Target, an anti-sigma factor: MDEVKLTLPATPDFIRLARLTASGLASRMGFTVDEVEDLRLAIDELCFALTGNPPPSGTVELRYQLDGGALVIEGVGHFNGKASLPLTLTDLSERILDALVDEHELLADSGEPRFRLLKNRHTTA

Starting nanobody binder, numbered sequentially along its chain: DVQLVESGGGLVQPGGSLRLSCAASGFTSSLRVMGWFRQAPGKEREFIGAIILSRGSTFYAVSVKGRFTISRDNSKNTLYLQMNSLRPEDTAVYYCAAGDILPGFRPEYFDYWGQGTLVTVSS

Folding the sequences together gives this model.
């Protein structure tokens, strides 16, 4: 199982690297162009849910795991104060993520907020 | 740059139908999402619906679900909004919008907007 870790400032310019990394990994794993685009949009939804707008000061730590025909992406916020965001997805964001990935979750425990997504490569020919 | 031009607005009676068009031109290959918003006088811009271009998946606001349908013509780079069963509260300027990252289809994340087309629903 291959794993890539990134730690990024919690700013929009740097968080865009999260989707670029996902695109590169998914392409190496043989995801289709449409599946790569789905992942890009899903990461943007979950990173926004994690950081909000404006993002808090701090970092986002991302972990990419390549597991058979699946890409699993986790993000953890390490913020320098309590985030003021509602750490729940809106109904619209839930429907968007349901259309883009196979699993997703956003967790707002008493520690650090985090998300997880999973997308299977659906082409097994 | 991307340019969006809406057309098809006008006056229609309650219960009527209207079809709006949005022609996209320029560097459209960077677009990931296209959608429709509307703005009534004195109100904020309201999300109507959107399409994710890679998959063709469509999403609608609750206020228009079942009455409005989004479709596209890829050969002409055109997005359509078919509006049926129109009501006076659907009166607004309708805007086409497009972008490449769109958390929750929030208007502040759409990079490109048309000038709008007025739809008036009145008896």
């Amino acid at each position: 199982m291959d794993e890539v870790k990134l730690t990024l400032p919690a700013t929009p310019d740097f968080i865009r690297l999260a989707r670029l990394t996902a695109s590169g990994l998914a392409s190496r794993m043989g995801f289709t162009v449409d599946e790569v685009e789905d992942l890009r949009l899903a990461i943007d939804e979950l990173c926004f849910a994690l950081t909000g707008n404006p993002p808090p000061s701090g970092t986002v730590e991302l972990r990419y795991q390549l597991d058979g025909g699946a890409l699993v992406i986790e993000g953890v916020g390490h913020f320098n104060g309590k985030a003021s965001l509602p750490l729940t997805l809106t109904d619209l964001s839930e429907r968007i993520l349901d259309a883009l990935v196979d699993e997703h979750e956003l967790l707002a425990d008493s520690g650090e907020p985090r998300f997880r997504l999973l997308k299977n490569r659906h082409t097994t020919a | 740059d991307v340019q969006l031009v809406e057309s098809g607005g006008g006056l229609v009676q309650p219960g009527g139908s209207l079809r709006l068009s949005c022609a996209a031109s320029g560097f459209t290959s960077s677009l990931r999402v296209m959608g429709w918003f509307r703005q009534a006088p004195g109100k904020e811009r309201e999300f109507i619906g959107a399409i994710i271009l890679s998959r063709g998946s469509t999403f609608y606001a609750v206020s228009v679900k079942g009455r409005f349908t989004i479709s596209r013509d890829n050969s002409k780079n055109t997005l359509y909004l078919q509006m049926n069963s129109l009501r006076p509260e659907d009166t607004a300027v309708y805007y086409c919008a497009a972008g490449d990252i769109l958390p929750g289809f929030r208007p502040e994340y759409f990079d490109y907007w048309g000038q709008g087309t007025l739809v008036t629903v009145s008896s």

All structures and binding outcomes here are computed predictions, not experimental measurements.

## Trial 1: positions 55 and 102

Is the nanobody with p.Arg55Ile and p.Leu102Ile predicted to be a better binder than the starting design?

Result: Yes, it is predicted to be better and becomes the baseline. In CDR2, binder Arg55 forms a salt bridge with target Asp38 but sits near the positive target Lys119. Ile55 gives up both the attraction and the repulsion to rest against target Ala99. In CDR3, Ile102 grazes target Leu41 as well as Glu45. Either mutation could account for the gain.

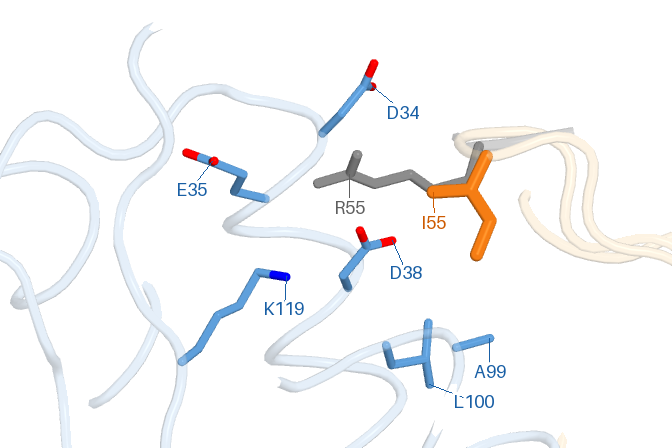
The p.Arg55Ile mutation, with the old side chain gray, the new one orange, and target residues including Asp38, Ala99 and Lys119 blue. Throughout, dashed lines are the polar contacts of just the one model drawn; the text counts only contacts that most of the models share.

## Trial 2: positions 32, 52 and 101

Will p.Arg32Met, p.Ile52Phe and p.Ile101Asp let the binder engage the target more strongly?

Result: No, predicted binding is far weaker. In the baseline, binder Arg32 in CDR1 pairs with target Glu37, Ile52 meets target Leu100, and Ile101 lies against target Arg19, Leu41 and Asp44. The variant cannot be placed reliably. Removing a positive charge and adding a negative one may suit this largely acidic surface poorly.

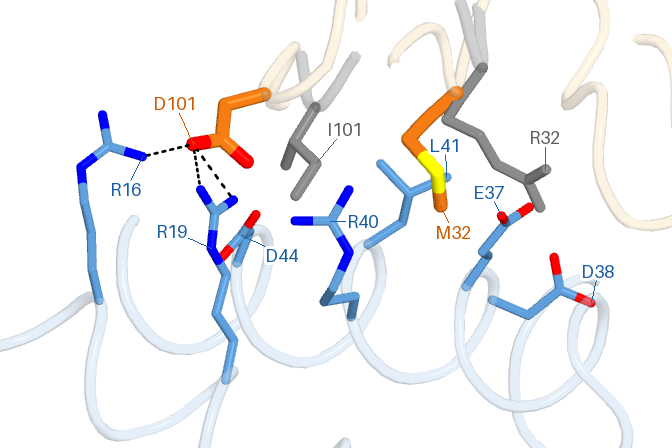
The p.Arg32Met and p.Ile101Asp mutations with target Arg19, Glu37, Leu41 and Asp44.

## Trial 3: positions 55 and 109

Do p.Ile55Arg and p.Tyr109Phe reduce the binder's affinity for the target?

Result: No, predicted affinity seems steady, and the baseline is kept. Binder Arg55 again pairs with target Asp38 near Lys119, and Ile52 gains target Leu41, but Ser54 loses target Asp34 and Asp38. Lacking a hydroxyl, Phe109 touches target Phe48 and Asn53 without tyrosine's hydrogen bond to the latter. These exchanges may roughly cancel.

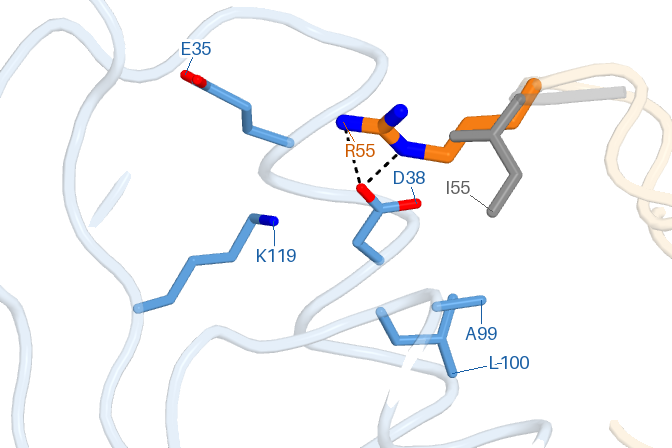
The p.Ile55Arg mutation with target Asp38, Ala99 and Lys119.

## Trial 4: positions 101, 102 and 109

How does the variant with p.Ile101Val, p.Ile102Pro and p.Tyr109Phe fare compared with the baseline?

Result: It is predicted to fare far better and becomes the baseline. Binder Val101 only brushes target Leu41, giving up isoleucine's packing there and on Arg19 and Asp44. Position 102 goes from glancing contact to nestling against target Leu41 and Ile96, while Phe109 keeps target Phe48 but loses the Asn53 hydrogen bond. Proline may stiffen CDR3 in a shape that fits this hydrophobic patch, although its effect is not isolated.

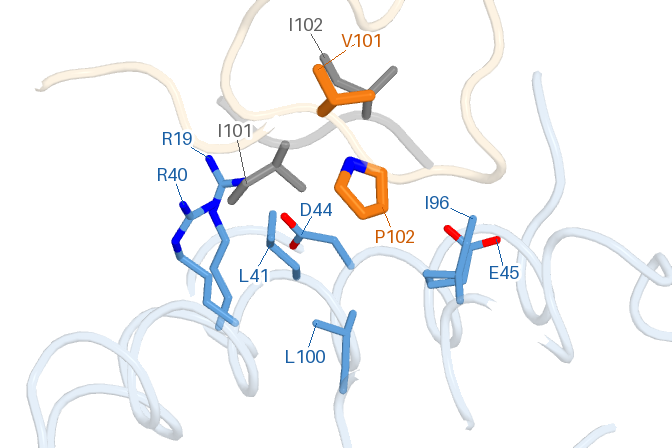
The p.Ile101Val and p.Ile102Pro mutations with target Arg19, Leu41, Asp44 and Ile96.

## Trial 5: positions 54, 101 and 104

How would you characterise the impact of p.Ser54Asn, p.Val101Leu and p.Gly104Trp on the bound state?

Result: The modelled bound state is greatly destabilised, with no dependable pose. In the baseline, binder Ser54 hydrogen-bonds to target Asp38, and the Gly104 backbone to target Glu45. Tryptophan may not fit where glycine lets the loop approach so closely, though the other mutations also add bulk.

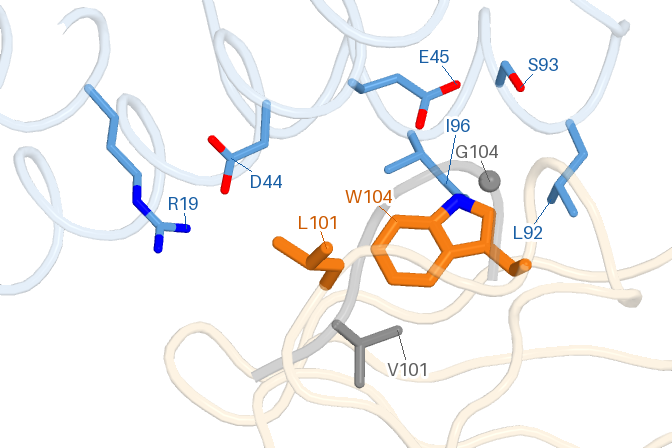
The p.Gly104Trp and p.Val101Leu mutations with target Arg19, Asp44, Glu45 and Ile96.

## Trial 6: positions 54, 100 and 104

Is the variant with p.Ser54Thr, p.Asp100Glu and p.Gly104Arg predicted to be the better binder?

Result: No, it is predicted to be far worse, and its placement is uncertain. Binder Thr54 adds a branch beside target Asp38, and Glu100 lengthens the side chain that pairs with target Arg40. Arg104 could in principle attract target Glu45, but its size may disturb the backbone hydrogen bond there.

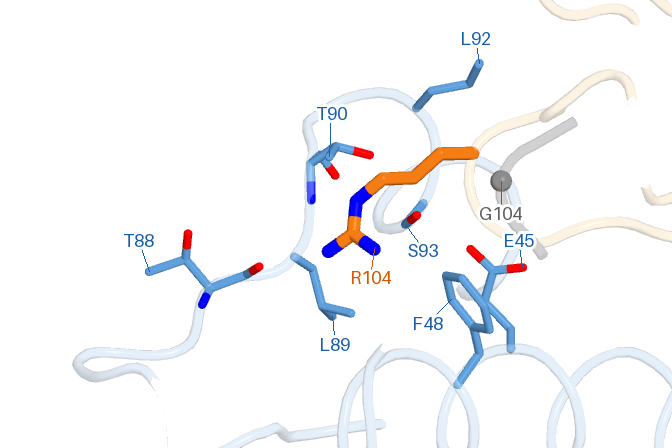
The p.Gly104Arg mutation laid onto the baseline pose, with target Glu45, Phe48 and Leu92.

## Trial 7: positions 55, 102 and 103

Will p.Ile55Phe, p.Pro102Met and p.Pro103Arg let the binder engage the target more strongly?

Result: No, it is expected to engage much less strongly. Binder Phe55 puts a large ring where isoleucine meets target Ala99. CDR3 also loses both Pro102, on target Leu41 and Ile96, and Pro103, on target Asp44 and Phe48. No convincing complex emerges, perhaps because the loop loses its shape.

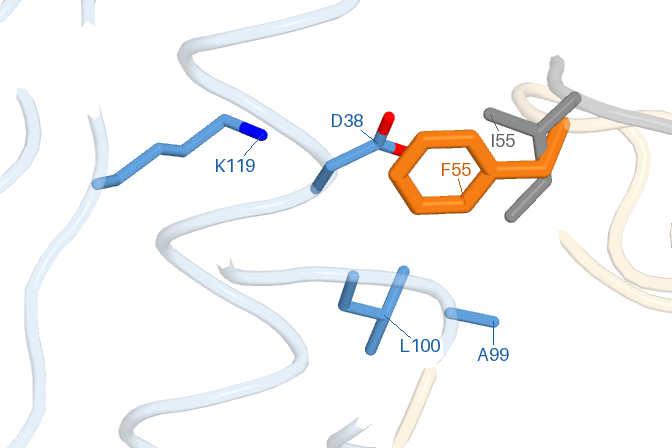
The p.Ile55Phe mutation laid onto the baseline pose, with target Asp38, Ala99 and Leu100.

## Trial 8: positions 58 and 102

Do p.Thr58Asp and p.Pro102Trp reduce the binder's affinity?

Result: Yes, predicted affinity falls sharply. The backbone of binder Thr58 hydrogen-bonds to target Arg95, whereas Asp58 makes no lasting contact despite its complementary charge. Trp102 keeps target Leu41 but trades Ile96 for Glu45, which binder Pro103 now also touches. Both the lost bond and the lost hydrophobic contact may matter.

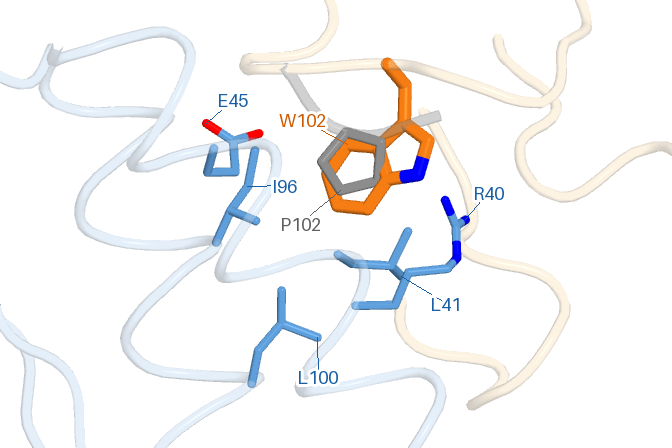
The p.Pro102Trp mutation with target Leu41, Glu45 and Ile96.

## Trial 9: positions 100 and 104

How does the variant with p.Asp100Ile and p.Gly104Trp fare against the target?

Result: It is predicted to fare far worse than the baseline, and its contacts cannot be assigned. Binder Ile100 removes a negative charge near target Glu37 but cannot form the salt bridge with target Arg40. Trp104 may again crowd the backbone's approach to target Glu45.

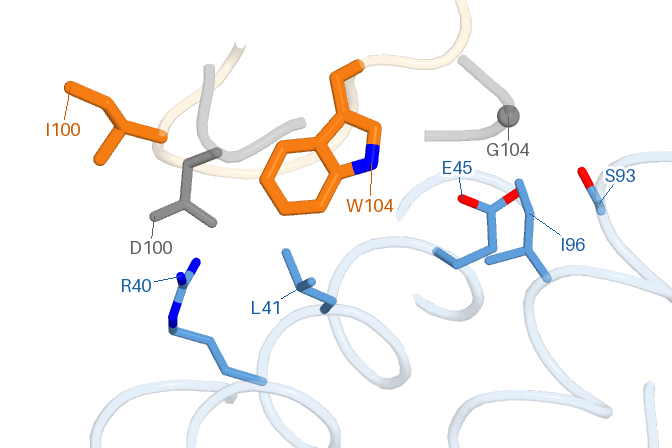
The p.Gly104Trp and p.Asp100Ile mutations laid onto the baseline pose, with target Arg40, Leu41 and Glu45.

## Trial 10: positions 102 and 103

What is the impact of p.Pro102Tyr and p.Pro103Ile on the bound state?

Result: The computed bound state is strongly destabilised. Binder Tyr102 still meets target Leu41 and Ile96, and Ile103 keeps target Asp44 and Phe48 while adding Glu45, so these contacts do not explain the drop. Binder Asp100, however, loses its salt bridge to target Arg40 along with its proximity to Glu37, suggesting that the prolines help position the rest of the loop.

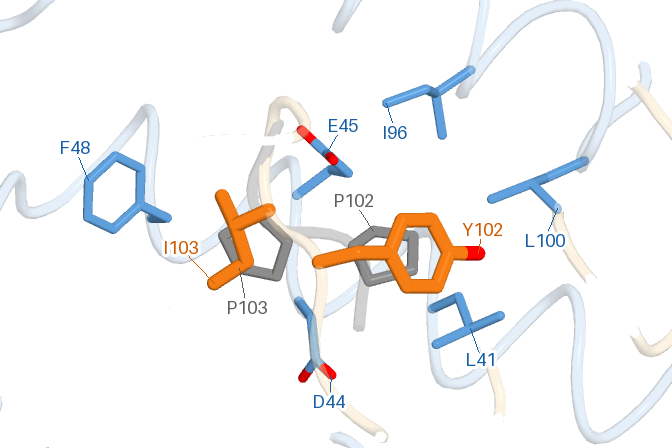
The p.Pro102Tyr and p.Pro103Ile mutations with target Leu41, Asp44, Phe48 and Ile96.

## Trial 11: positions 59 and 105

Is the variant with p.Phe59Val and p.Phe105Leu predicted to be the better binder?

Result: No, it is predicted to be much worse. Binder Phe59 in CDR2 spans target Leu92, Arg95, Ile96 and Ala99, while the shorter valine reaches only the first two. Leu105 retains target Leu92 and Ile96 but may cover them less fully than an aromatic ring does.

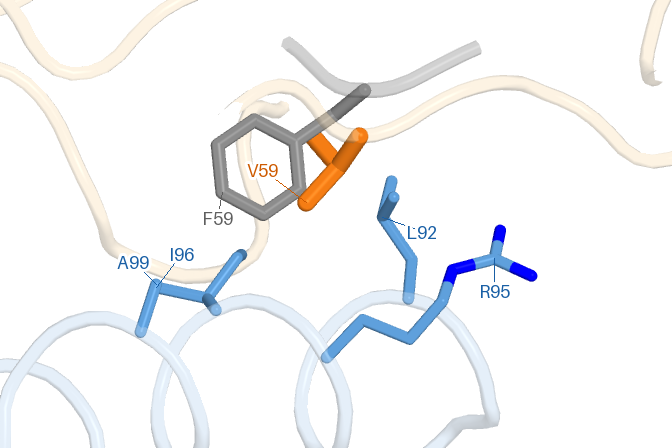
The p.Phe59Val mutation with target Leu92, Arg95, Ile96 and Ala99.

## Trial 12: positions 57, 59 and 100

Will p.Ser57Arg, p.Phe59Ala and p.Asp100Glu strengthen the binder's hold?

Result: No, the predicted hold is far weaker, with no clear binding geometry. Binder Ala59 lacks the ring that covers the target helix from Leu92 to Ala99. Arg57 brings bulk and charge where serine just skims target Ala99, and Glu100 may misalign the pairing with target Arg40.

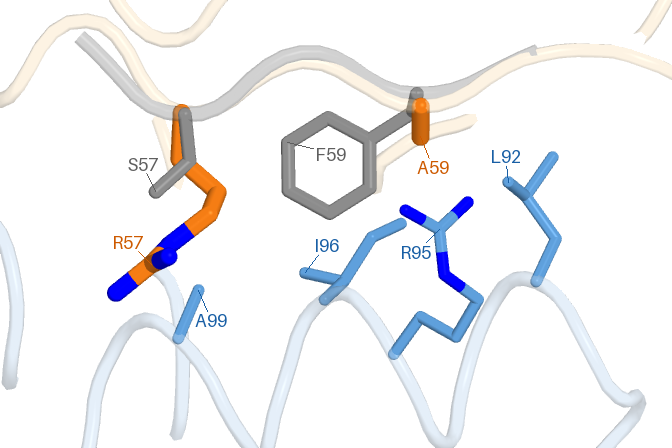
The p.Phe59Ala and p.Ser57Arg mutations laid onto the baseline pose, with target Leu92, Arg95, Ile96 and Ala99.

## Trial 13: positions 103 and 105

Do p.Pro103Asn and p.Phe105Val reduce the binder's affinity?

Result: Yes, computed affinity drops steeply, and the variant has no reliable placement. Binder Asn103 puts a flexible polar residue where proline meets target Asp44 and Phe48. Val105 may be too short to replace phenylalanine against target Leu92 and Ile96.

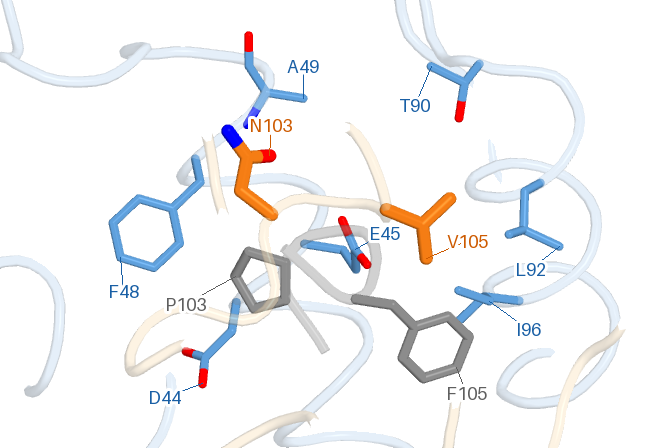
The p.Pro103Asn and p.Phe105Val mutations with target Asp44, Phe48, Leu92 and Ile96.

## Trial 14: positions 59, 100 and 105

How does the variant with p.Phe59Arg, p.Asp100Gln and p.Phe105Leu compare with the baseline?

Result: It is predicted to fare far worse, with an uncertain interface. Binder Arg59 would bring positive charge to a mostly hydrophobic patch beside target Arg95. Neutral Gln100 cannot form a salt bridge with target Arg40, and Leu105 offers less surface to target Leu92 and Ile96. Any of these could contribute.

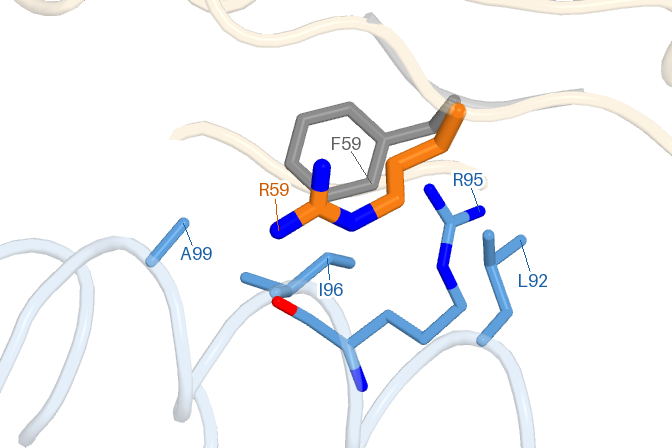
The p.Phe59Arg mutation laid onto the baseline pose, with target Leu92, Arg95 and Ile96.

## Trial 15: positions 103 and 105

How do p.Pro103Asn and p.Phe105Asn affect the bound state?

Result: The modelled bound state is heavily destabilised, leaving no trustworthy pose. Binder Pro103 and Phe105 together cover target Phe48, Leu92 and Ile96. Asparagine amides are costly to bury without hydrogen-bond partners, so they probably suit these nonpolar side chains poorly.

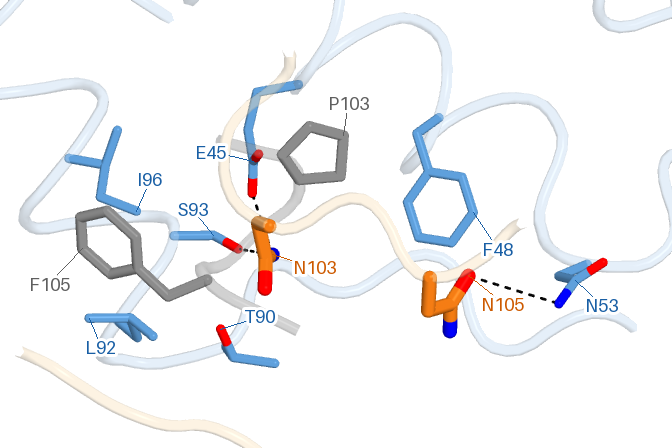
The p.Pro103Asn and p.Phe105Asn mutations with target Phe48, Leu92 and Ile96.

## Trial 16: positions 102 and 103

Is the variant with p.Pro102Thr and p.Pro103Arg predicted to be the better binder?

Result: No, it is predicted to be far worse and cannot be positioned with confidence. Binder Arg103 might seem a match for target Asp44 and Glu45. Any such attraction is plausibly outweighed by losing the prolines' rigidity and their fit against target Leu41, Phe48 and Ile96.

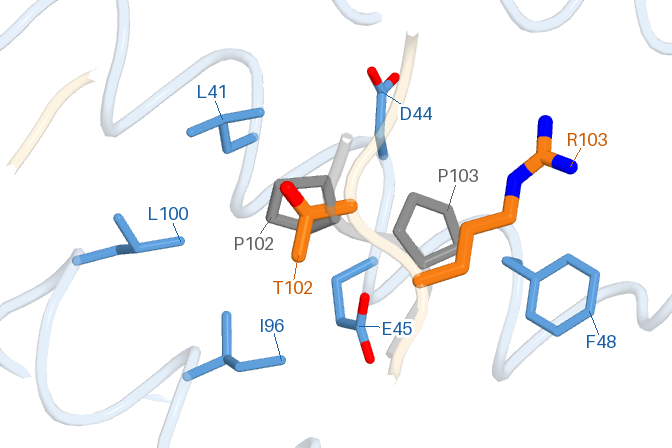
The p.Pro103Arg and p.Pro102Thr mutations with target Leu41, Asp44, Glu45 and Phe48.

## Trial 17: positions 55, 59 and 102

Will p.Ile55Asp, p.Phe59Trp and p.Pro102Lys let the binder engage more strongly?

Result: No, predicted engagement is far weaker, and the new contacts are unclear. Binder Asp55 and Lys102 introduce charges where the baseline meets nonpolar target Ala99, Leu41 and Ile96. Trp59 remains aromatic but may be too large for phenylalanine's place on the helix.

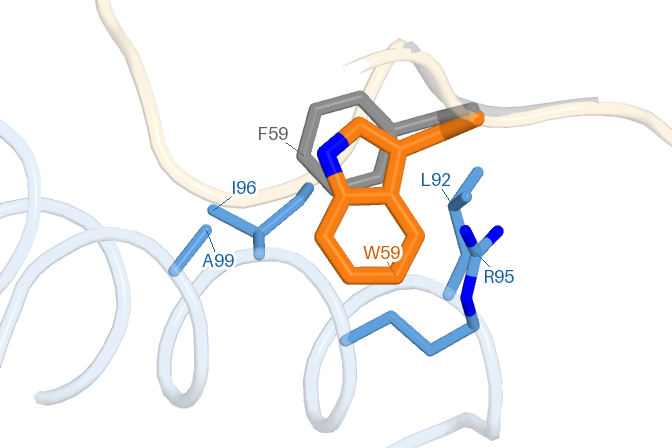
The p.Phe59Trp mutation laid onto the baseline pose, with target Leu92, Arg95, Ile96 and Ala99.

## Trial 18: positions 103 and 106

Do p.Pro103Leu and p.Arg106Leu reduce the binder's affinity?

Result: Yes, predicted affinity decreases greatly. Both leucines keep contact with target Phe48, and Leu103 retains target Asp44 and adds a backbone hydrogen bond to Glu45. Elsewhere, binder Ser54 loses target Asp34 and Phe59 loses target Leu92, although Asp100 escapes the like charge of target Glu37. The binder may shift into a poorer overall fit.

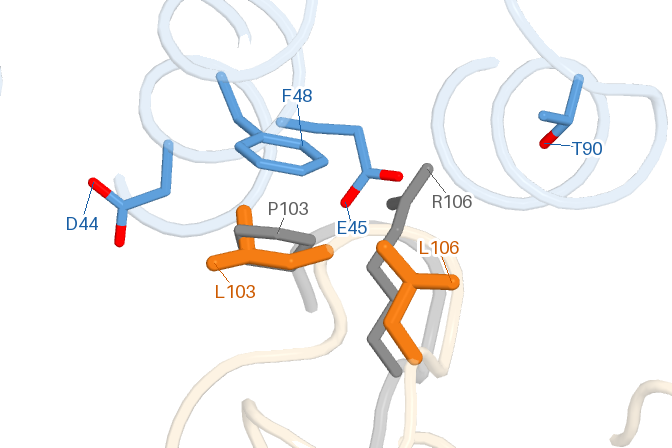
The p.Pro103Leu and p.Arg106Leu mutations with target Asp44, Glu45 and Phe48.

## What the predictions favor

The best design overall comes from trial 4 and differs from the start by p.Arg55Ile, p.Ile101Val, p.Leu102Pro and p.Tyr109Phe. It is predicted to bind far better than the start, with a confidently modelled interface.

Its sequence: DVQLVESGGGLVQPGGSLRLSCAASGFTSSLRVMGWFRQAPGKEREFIGAIILSIGSTFYAVSVKGRFTISRDNSKNTLYLQMNSLRPEDTAVYYCAAGDVPPGFRPEFFDYWGQGTLVTVSS

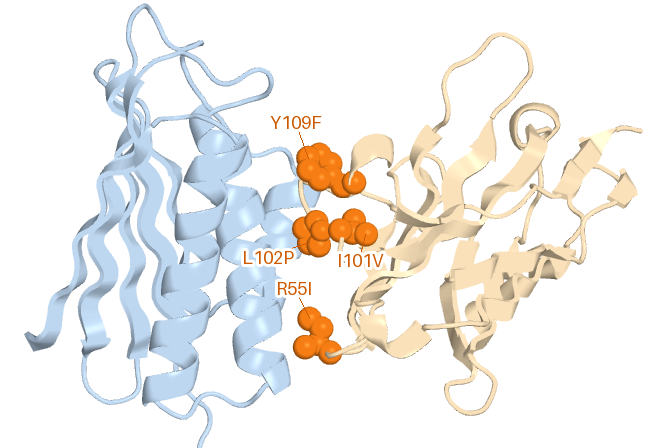
The whole final complex, with the target pale blue, the binder pale orange, and side chains that differ from the start as orange spheres.

The predictions favor hydrophobic cover for the target's helices. Binder Phe59 and Phe105 lay aromatic rings over target Leu92 and Ile96, supported by framework Phe47 on target Leu92, Ile52 on target Leu100 and Ile55 on target Ala99. In CDR3, they favor compact, rigid Pro102 and Pro103 against target Leu41, Ile96 and Phe48, followed by Gly104 with its backbone bonded to target Glu45. Binder Arg106 and an aromatic residue at 109 complete the cover of target Phe48.

Around this core, the favored design pairs binder Arg32 with target Asp34, Ser54 with target Asp38, Asp100 with target Arg40, and the Thr58 backbone with target Arg95. Binder position 55 appears more tolerant, accommodating isoleucine or arginine.

Because every trial combines mutations, individual preferences remain inferences. On that footing, the predictions argue against replacing either of these prolines, adding bulk at Gly104, shrinking Phe59 or Phe105, disturbing the salt bridges, or placing charged or polar side chains against the target's hydrophobic patch.